# Nanobody variants against transcription factor Pcc1

The target was transcription factor Pcc1 from Methanosarcinaceae.

Target sequence: MEATAESVFETDRAFLIYRSLMPEIETTVTERSEISLQVMGDKLTLKVIASDLISLRATMNTWLRLIQVAYEVLHTSMELQSS

Starting nanobody, numbered sequentially rather than by an antibody scheme: EVQLVESGGGVVQPGGSLRLSCAASGFTLSRHAMYWYRQAAGIERELIASISTKGRLDYVKSVKGRFTISRDNSENTMYLQMNSLRAEDTGLYYCAKEDEVEVNISEKEGTETSYWGQGTLVTVSS

Modelled complex:
């Protein structure tokens, strides 16, 4: 069985999120899944293709959490000072 | 043809100020996210500041409060005002236009369309 999932994040920080994930991208080793990221303007797209649902869920959970953490850090700590 | 030209680098004392310029041609600068990077000797280029398509400014912690991005749309130019310079700010400074990226993480393959200038050298010496 082949399972796929795609998650799209719309943010004007899409490229910044991608850049903050570079160390993870460079060090990730995959066994049973194909993972891709795309940045086009204000969209960051995560796509996972896996051979089974267990692999799909594990891979999606890992990368969604990485993206969420990057987004929250950029959203709260790299903005201009409001004062 | 997209071109970016950095200028304004030089030698300054700690605590000094410089203003870098990034002149753009071949595209309208204000319609794209733009970035400043720097590279110290022997280290990878690091992103230090950005301005989004909507005008949102973002800075890394090490320069926040000291560096300010601005742009002049009539001159199609972006600036980086650098105040309170420190020795660790020494390096080659690049501006960059937003990239389109497609990366297959599993295959370690991908495309990234990047436009960079030649860089301008900033030296902070005591």
């Amino acid at each position: 069985m082949e399972a796929t999932a795609e998650s799209v994040f719309e943010t004007d920080r899409a490229f910044l999120i991608y850049r903050s994930l570079m160390p993870e991208i460079e060090t990730t080793v995959t066994e049973r899944s194909e993972i891709s990221l795309q940045v086009m303007g204000d969209k960051l797209t995560l796509k996972v293709i896996a051979s089974d649902l267990i692999s799909l869920r594990a891979t999606m959970n890992t990368w969604l959490r990485l993206i969420q953490v990057a987004y929250e850090v950029l959203h709260t700590s790299m903005e201009l000072q409001s004062s | 043809e997209v071109q970016l030209v950095e200028s304004g680098g030089g030698v300054v004392q700690p605590g000094g100020s410089l203003r870098l310029s990034c002149a753009a041609s071949g595209f309208t600068l204000s319609r794209h996210a733009m970035y400043w990077y720097r590279q110290a000797a022997g280290i990878e280029r690091e992103l230090i500041a950005s301005i989004s398509t909507k005008g949102r400014l973002d800075y890394v912690k090490s320069v926040k409060g000291r560096f300010t991005i601005s742009r002049d749309n009539s001159e199609n130019t972006m600036y980086l005002q650098m105040n309170s310079l420190r020795a660790e700010d020494t390096g080659l400074y690049y501006c960059a236009k937003e990239d389109e990226v497609e990366v297959n993480i599993s295959e370690k393959e991908g495309t990234e369309t990047s436009y960079w200038g030649q860089g301008t050298l900033v030296t902070v010496s005591s």

All structures and effects on binding described here came from computation, not from experiment.

## Trial 1: S106R

The CDR3 mutation S106R left predicted binding about the same, so the starting nanobody remained the parent. Serine had hydrogen-bonded to target T30 and to the backbone of S33 and I35. Arginine instead lay against target E31 and E34, formed a salt bridge with E34 and bonded to the backbone of R32, while nanobody E100 lost contact with target M40. The gains and losses appeared to cancel.

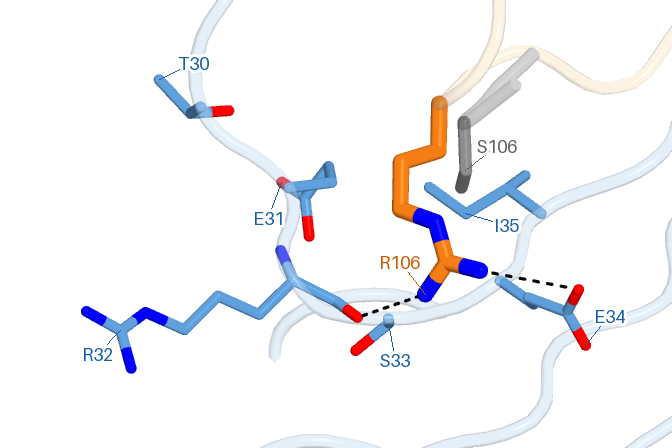
S106R beside target T30 through I35, with the old side chain in gray, the new one in orange and target residues in blue. Dashes in these pictures mark polar contacts in a single prediction; the text goes by what most predictions agree on, which may be fewer bonds.

## Trial 2: I105H

I105H, in CDR3, was predicted to weaken binding greatly and was dropped. Isoleucine had nestled among target I25, T28, I35, L37 and W63, with its backbone hydrogen-bonded to that of I35. The variant could not be placed reliably on the target. A polar imidazole ring was probably a poor match for this largely hydrophobic pocket between helices and a strand.

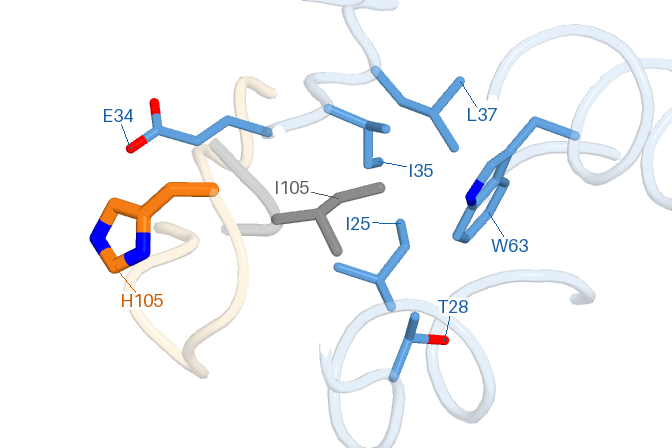
I105H with target I25, T28, E34, I35, L37 and W63.

## Trial 3: R31D

R31D made no appreciable difference to computed binding and was not kept. Neither arginine nor aspartate at this CDR1 position held a lasting contact with the target, which may be why even a charge reversal was tolerated.

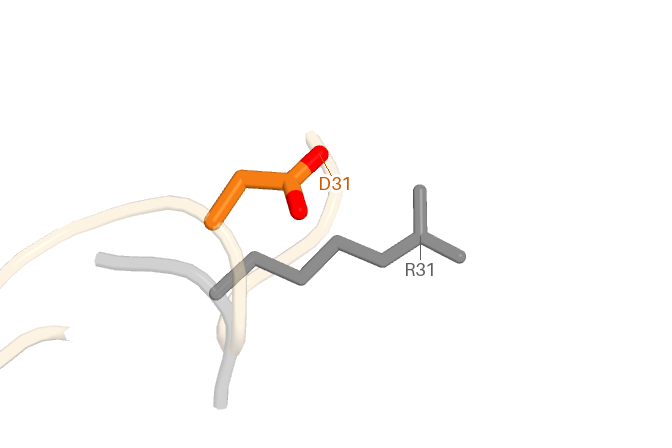
R31D, with no target residue near enough to be drawn.

## Trial 4: S106R+E109T

The CDR3 pair S106R+E109T was computed to be neutral, and the parent stayed. R106 again traded the serine's hydrogen bonds for contacts with target E31, E34 and the R32 backbone, this time without a salt bridge. Position 109 had no stable partner before or after. Elsewhere, nanobody K64 reached target E79, while nanobody E100 left target M40 and nanobody K108 lost its bond to the target I25 backbone.

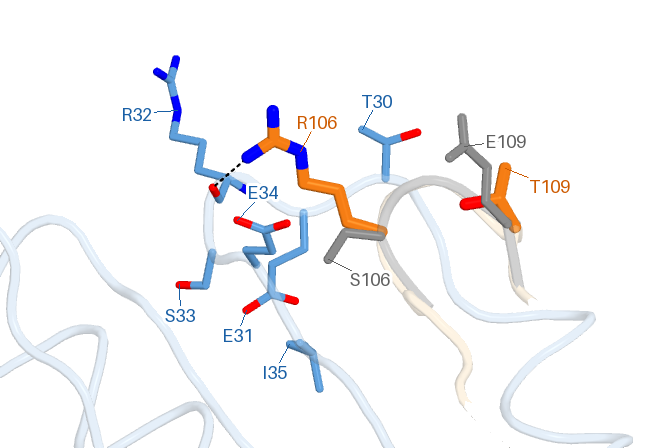
S106R+E109T with the target segment from T30 to I35.

## Trial 5: L57I

With L57I in CDR2, the nanobody was about as likely to bind as the parent, by the model, and the mutation was not retained. Leucine had only grazed target M78, and isoleucine only grazed target Q81, as suited a conservative swap at the rim. A new salt bridge between nanobody E112 and target R19 brought no evident benefit.

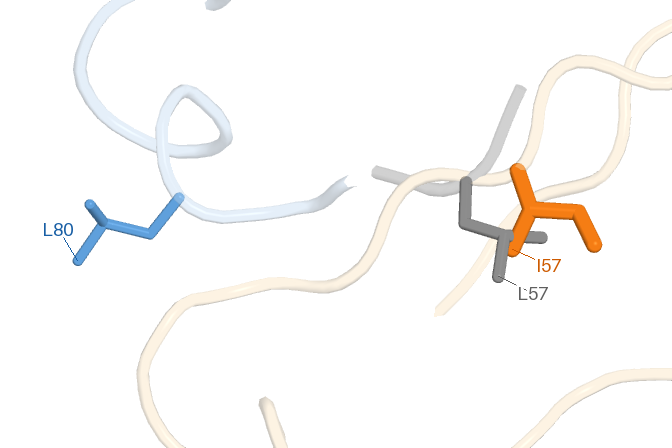
L57I near target L80.

## Trial 6: K54D

K54D was expected to hurt binding and was discarded. The CDR2 lysine had sat just within reach of target D12 and D42, and the variant gave no dependable model of the complex. Placing a carboxylate beside two aspartates plausibly turned a mild attraction into repulsion.

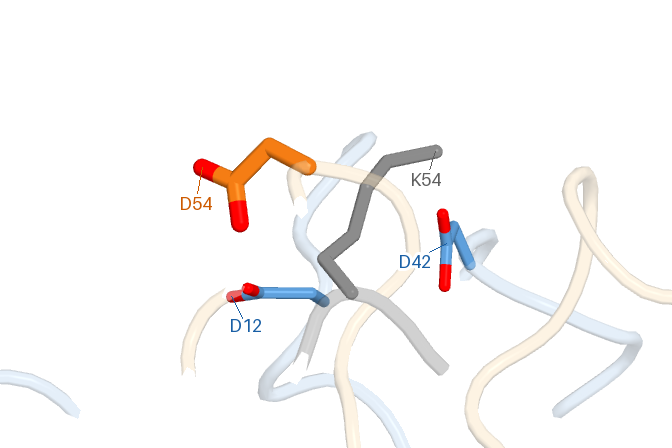
K54D with target D12 and D42.

## Trial 7: K108G

The CDR3 mutation K108G was computed to be unfavorable, so lysine stayed. It had donated hydrogen bonds to the backbone of target I25, E26 and T28, where a helix gives way to a loop and exposed carbonyls can accept an ammonium group. The variant's binding mode was uncertain. Glycine cannot make these side-chain bonds, and it may also have loosened CDR3.

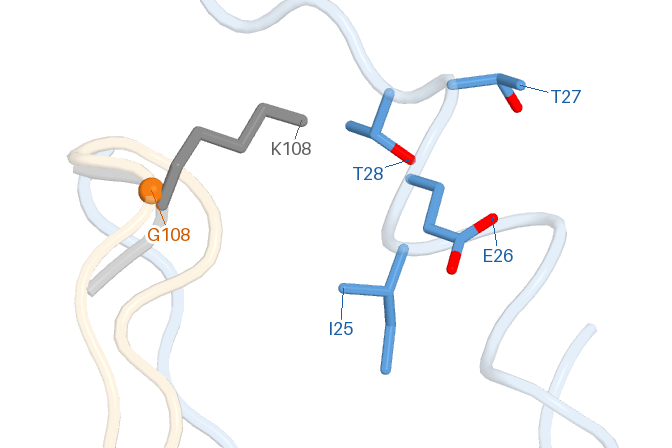
K108G with target I25, E26, T27 and T28.

## Trial 8: E100M+I105Y

E100M+I105Y made the nanobody far less likely to bind, by the model, and both CDR3 mutations were dropped. In the parent, E100 rested against target M40 and I105 filled the pocket containing target I25, I35 and W63. No trustworthy structure emerged for the variant. Tyrosine may have been too bulky or polar for that pocket, in line with I105H, but its effect could not be separated from that of E100M.

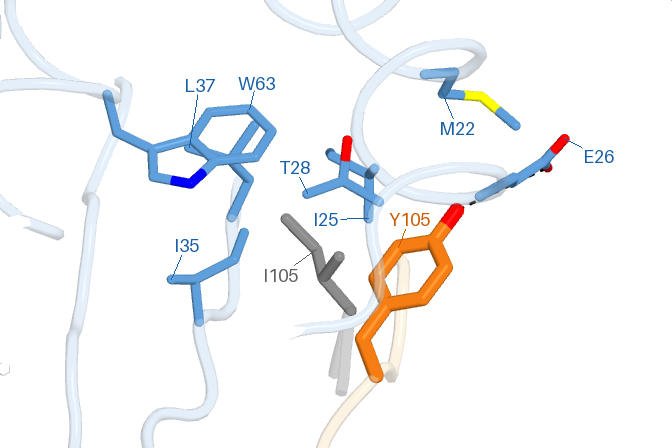
I105Y with target M22, I25, E26, T28, I35, L37 and W63.

## Trial 9: D58I

D58I, in CDR2, was predicted to weaken binding and was set aside. Aspartate had formed a salt bridge with target R13 and touched target L16. The variant's placement was unreliable, but a reasonable inference is that extra hydrophobic surface near L16 could not repay the loss of the charge pair.

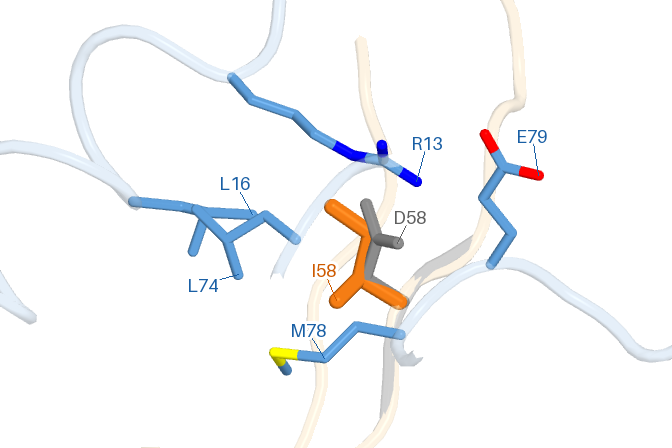
D58I overlaid on the parent's pose, with target R13, L16, L74, M78 and E79.

## Trial 10: E100Y

E100Y was predicted to strengthen binding greatly, and this variant became the parent. The CDR3 glutamate had contacted only target M40, whereas tyrosine lay across both Q38 and M40 and hydrogen-bonded to Q38. These two side chains project from the same face of a target strand, and a broad ring with a polar tip probably suited the pair.

The interface also shifted elsewhere. Nanobody L47 met target R19, nanobody E98 met target F15, and nanobody Y59 gained a backbone hydrogen bond with target L80. Nanobody D99 and V101 lost their packing against target F15 and V39, respectively.

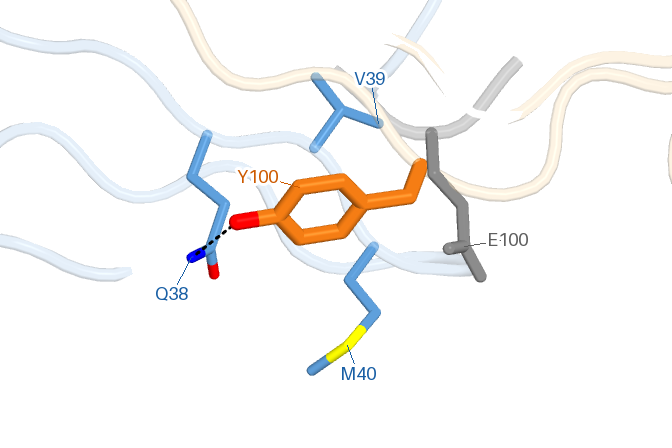
E100Y with target Q38, V39 and M40.

## Trial 11: R56Y

On the new parent, R56Y was computed to be unfavorable and was not kept. The CDR2 arginine had made a salt bridge with target D12, despite lying against the like-charged target R13. Tyrosine still touched R13 and reached target M78 and L80, but had no bond to D12. Nanobody L47 and D58 also lost contact with target L80, and L47 with target R19. These losses seemed to outweigh any relief from charge repulsion.

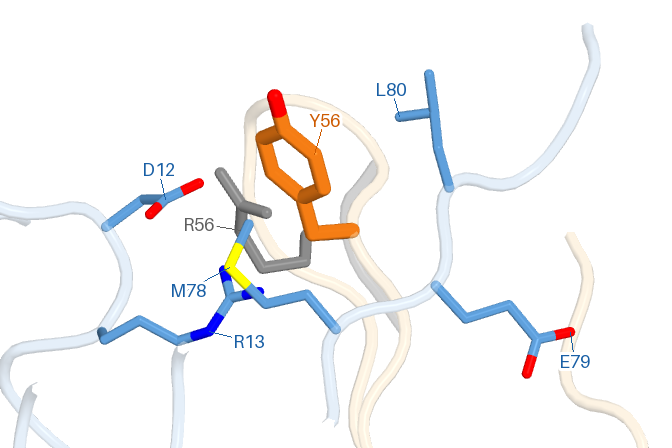
R56Y with target D12, R13, M78, E79 and L80.

## Trial 12: E98Y

E98Y was expected to help binding and joined E100Y in the parent. Both residues at this CDR3 position leaned on target F15, but an aromatic ring is probably a better neighbor for phenylalanine than a carboxylate, which is costly to shield from water. Nanobody V101 regained its packing with target V39, and nanobody E102 met target Q38. Target L80 lost its contact with nanobody D58 and its backbone bond with nanobody Y59.

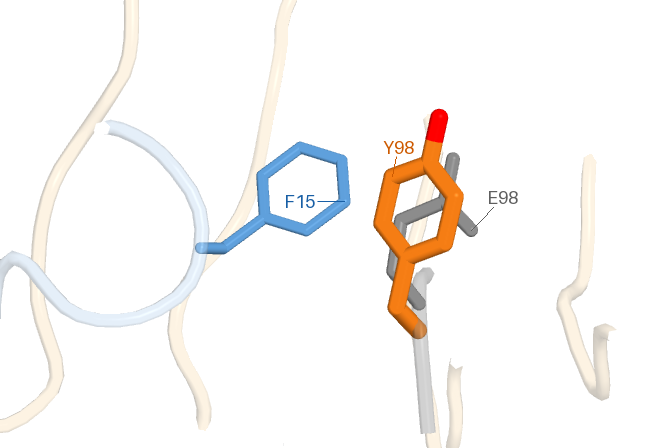
E98Y with target F15.

## Trial 13: K54Q+D99N

Together, K54Q+D99N were predicted to weaken binding sharply, and neither was carried forward. In CDR2, glutamine touched target D12 as lysine had in the parent. In CDR3, asparagine skimmed target V39, M40 and G41 just as aspartate had. Nanobody V101 and S106 lost packing with target V39 and E34, respectively, but such modest changes did not explain so large an effect. Removing the positive charge near D12 may have contributed, although neither mutation was tested alone.

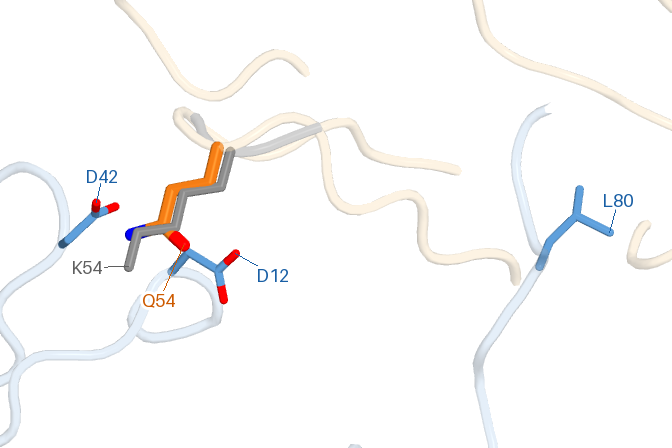
K54Q with target D12, D42 and L80.

## Trial 14: Y35N+D58N

Y35N+D58N was computed to be highly unfavorable and was rejected. In the parent, Y35 of CDR1 lay against target F15, while D58 of CDR2 paired with target R13 and touched target L16 and M78. The variant could not be modelled on the target with confidence. It lacked both an aromatic partner for F15 and a countercharge for R13, and either loss or both could have mattered.

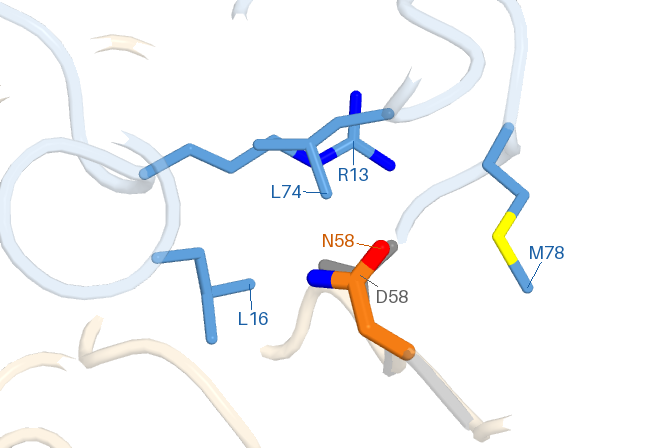
D58N overlaid on the parent's pose, with target R13, L16, L74 and M78.

## Trial 15: L57N

L57N was expected neither to help nor to hurt binding, and leucine stayed. This CDR2 residue had brushed target M78 and Q81, whereas asparagine brushed only M78. Nanobody S106 also slipped away from target E34. As with L57I, the result suggested that the side chain at position 57 contributed little.

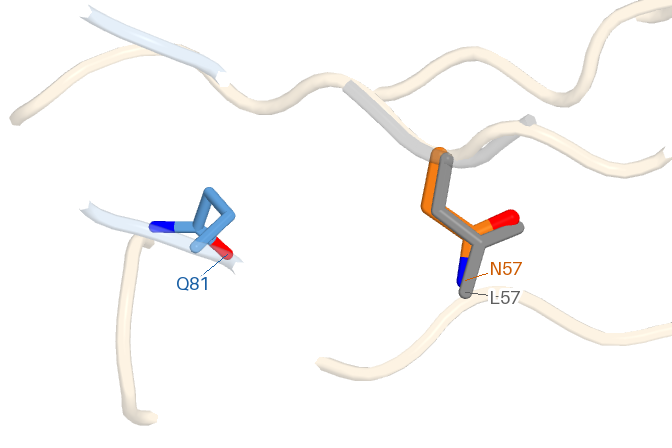
L57N near target Q81.

## Trial 16: S106R+E107T

S106R+E107T made the nanobody more likely to bind, by the model, and both CDR3 mutations entered the parent. Serine's hydrogen bonds to target T30 and the S33 and I35 backbone gave way to an arginine that lay along T30 and E34 and formed a salt bridge with E34. Position 107 had no persistent target contact as either residue.

The salt bridge alone was an insufficient explanation, since it had also formed in the neutral first trial. Removing a negative charge near an acidic stretch of the target may have helped, or the tyrosines now at 98 and 100 may have changed the context. Neither mutation could be credited separately.

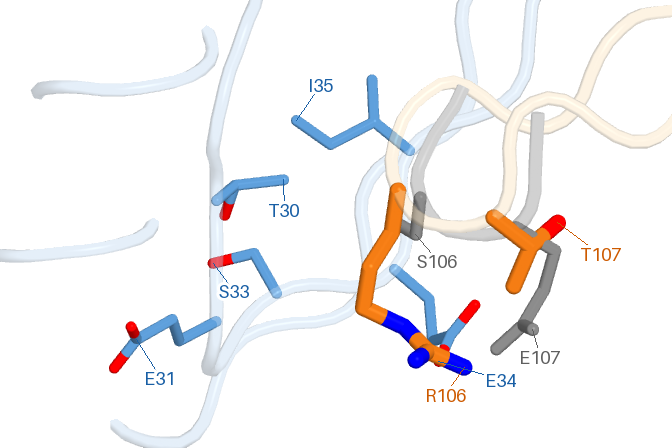
S106R+E107T with target T30, E31, S33, E34 and I35.

## Trial 17: R56H+Y59N

Predicted binding was essentially unchanged by the CDR2 pair R56H+Y59N, which was not adopted. Histidine replaced arginine's salt bridge with hydrogen bonds to target D12 and R13, and still rested against R13. Asparagine at 59 gave up tyrosine's faint contacts with target M78 and L80. Nanobody D58 gained packing with target R13, while nanobody L47 and V60 lost target L80. Keeping a polar link to D12 may explain why this pair was tolerated when R56Y was not.

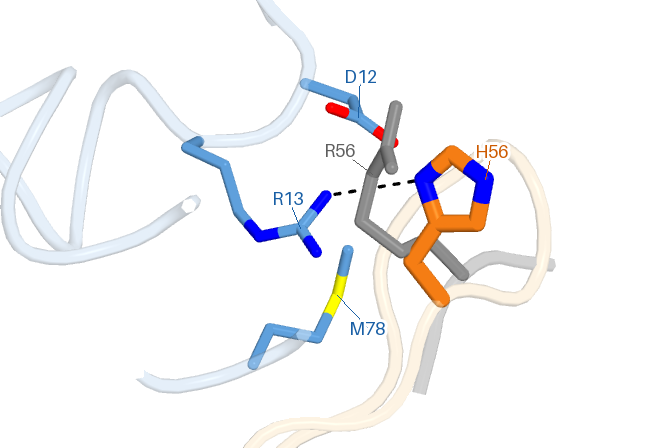
R56H with target D12, R13 and M78.

## Overall design: E98Y+E100Y+S106R+E107T

The best design of the series carried E98Y+E100Y+S106R+E107T. It was predicted to bind far more strongly than the starting nanobody, and its interface was modelled with confidence.

Final sequence: EVQLVESGGGVVQPGGSLRLSCAASGFTLSRHAMYWYRQAAGIERELIASISTKGRLDYVKSVKGRFTISRDNSENTMYLQMNSLRAEDTGLYYCAKYDYVEVNIRTKEGTETSYWGQGTLVTVSS

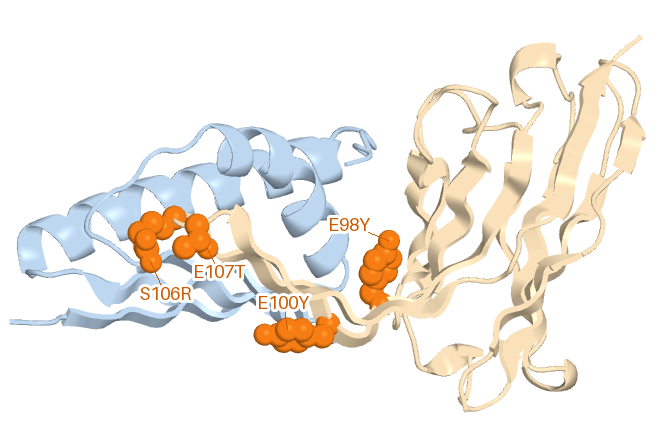
The whole final complex, with the target in pale blue, the nanobody in pale orange and the side chains that differ from the start as orange spheres.

## What the predictions favored

The predictions favored a CDR3 running along the target's strand, with nanobody V101, V103 and I105 making backbone hydrogen bonds to target V39, L37 and I35, respectively. Their aliphatic side chains covered a hydrophobic surface that included target F15, Y18, I25 and W63. Tyrosine was preferred to glutamate at nanobody position 100, over target Q38 and M40, and at 98, where it joined nanobody Y35 against target F15.

Around this core, the model favored complementary polar groups. These were nanobody D58 opposite target R13, a residue at 56 able to bond to target D12, and a lysine at 108 for the target backbone near I25 and T28. Arginine at 106, facing target E34, was favorable only in the variant that also had T107 and both new tyrosines. Nanobody positions 31 and 57 tolerated the substitutions tried.

The predictions argued against histidine at 105, an acid at 54, tyrosine at 56, and removal of the D58 charge or the K108 side chain. They also strongly disfavored E100M+I105Y, K54Q+D99N and Y35N+D58N, although the share of each mutation in those pairs remained unknown.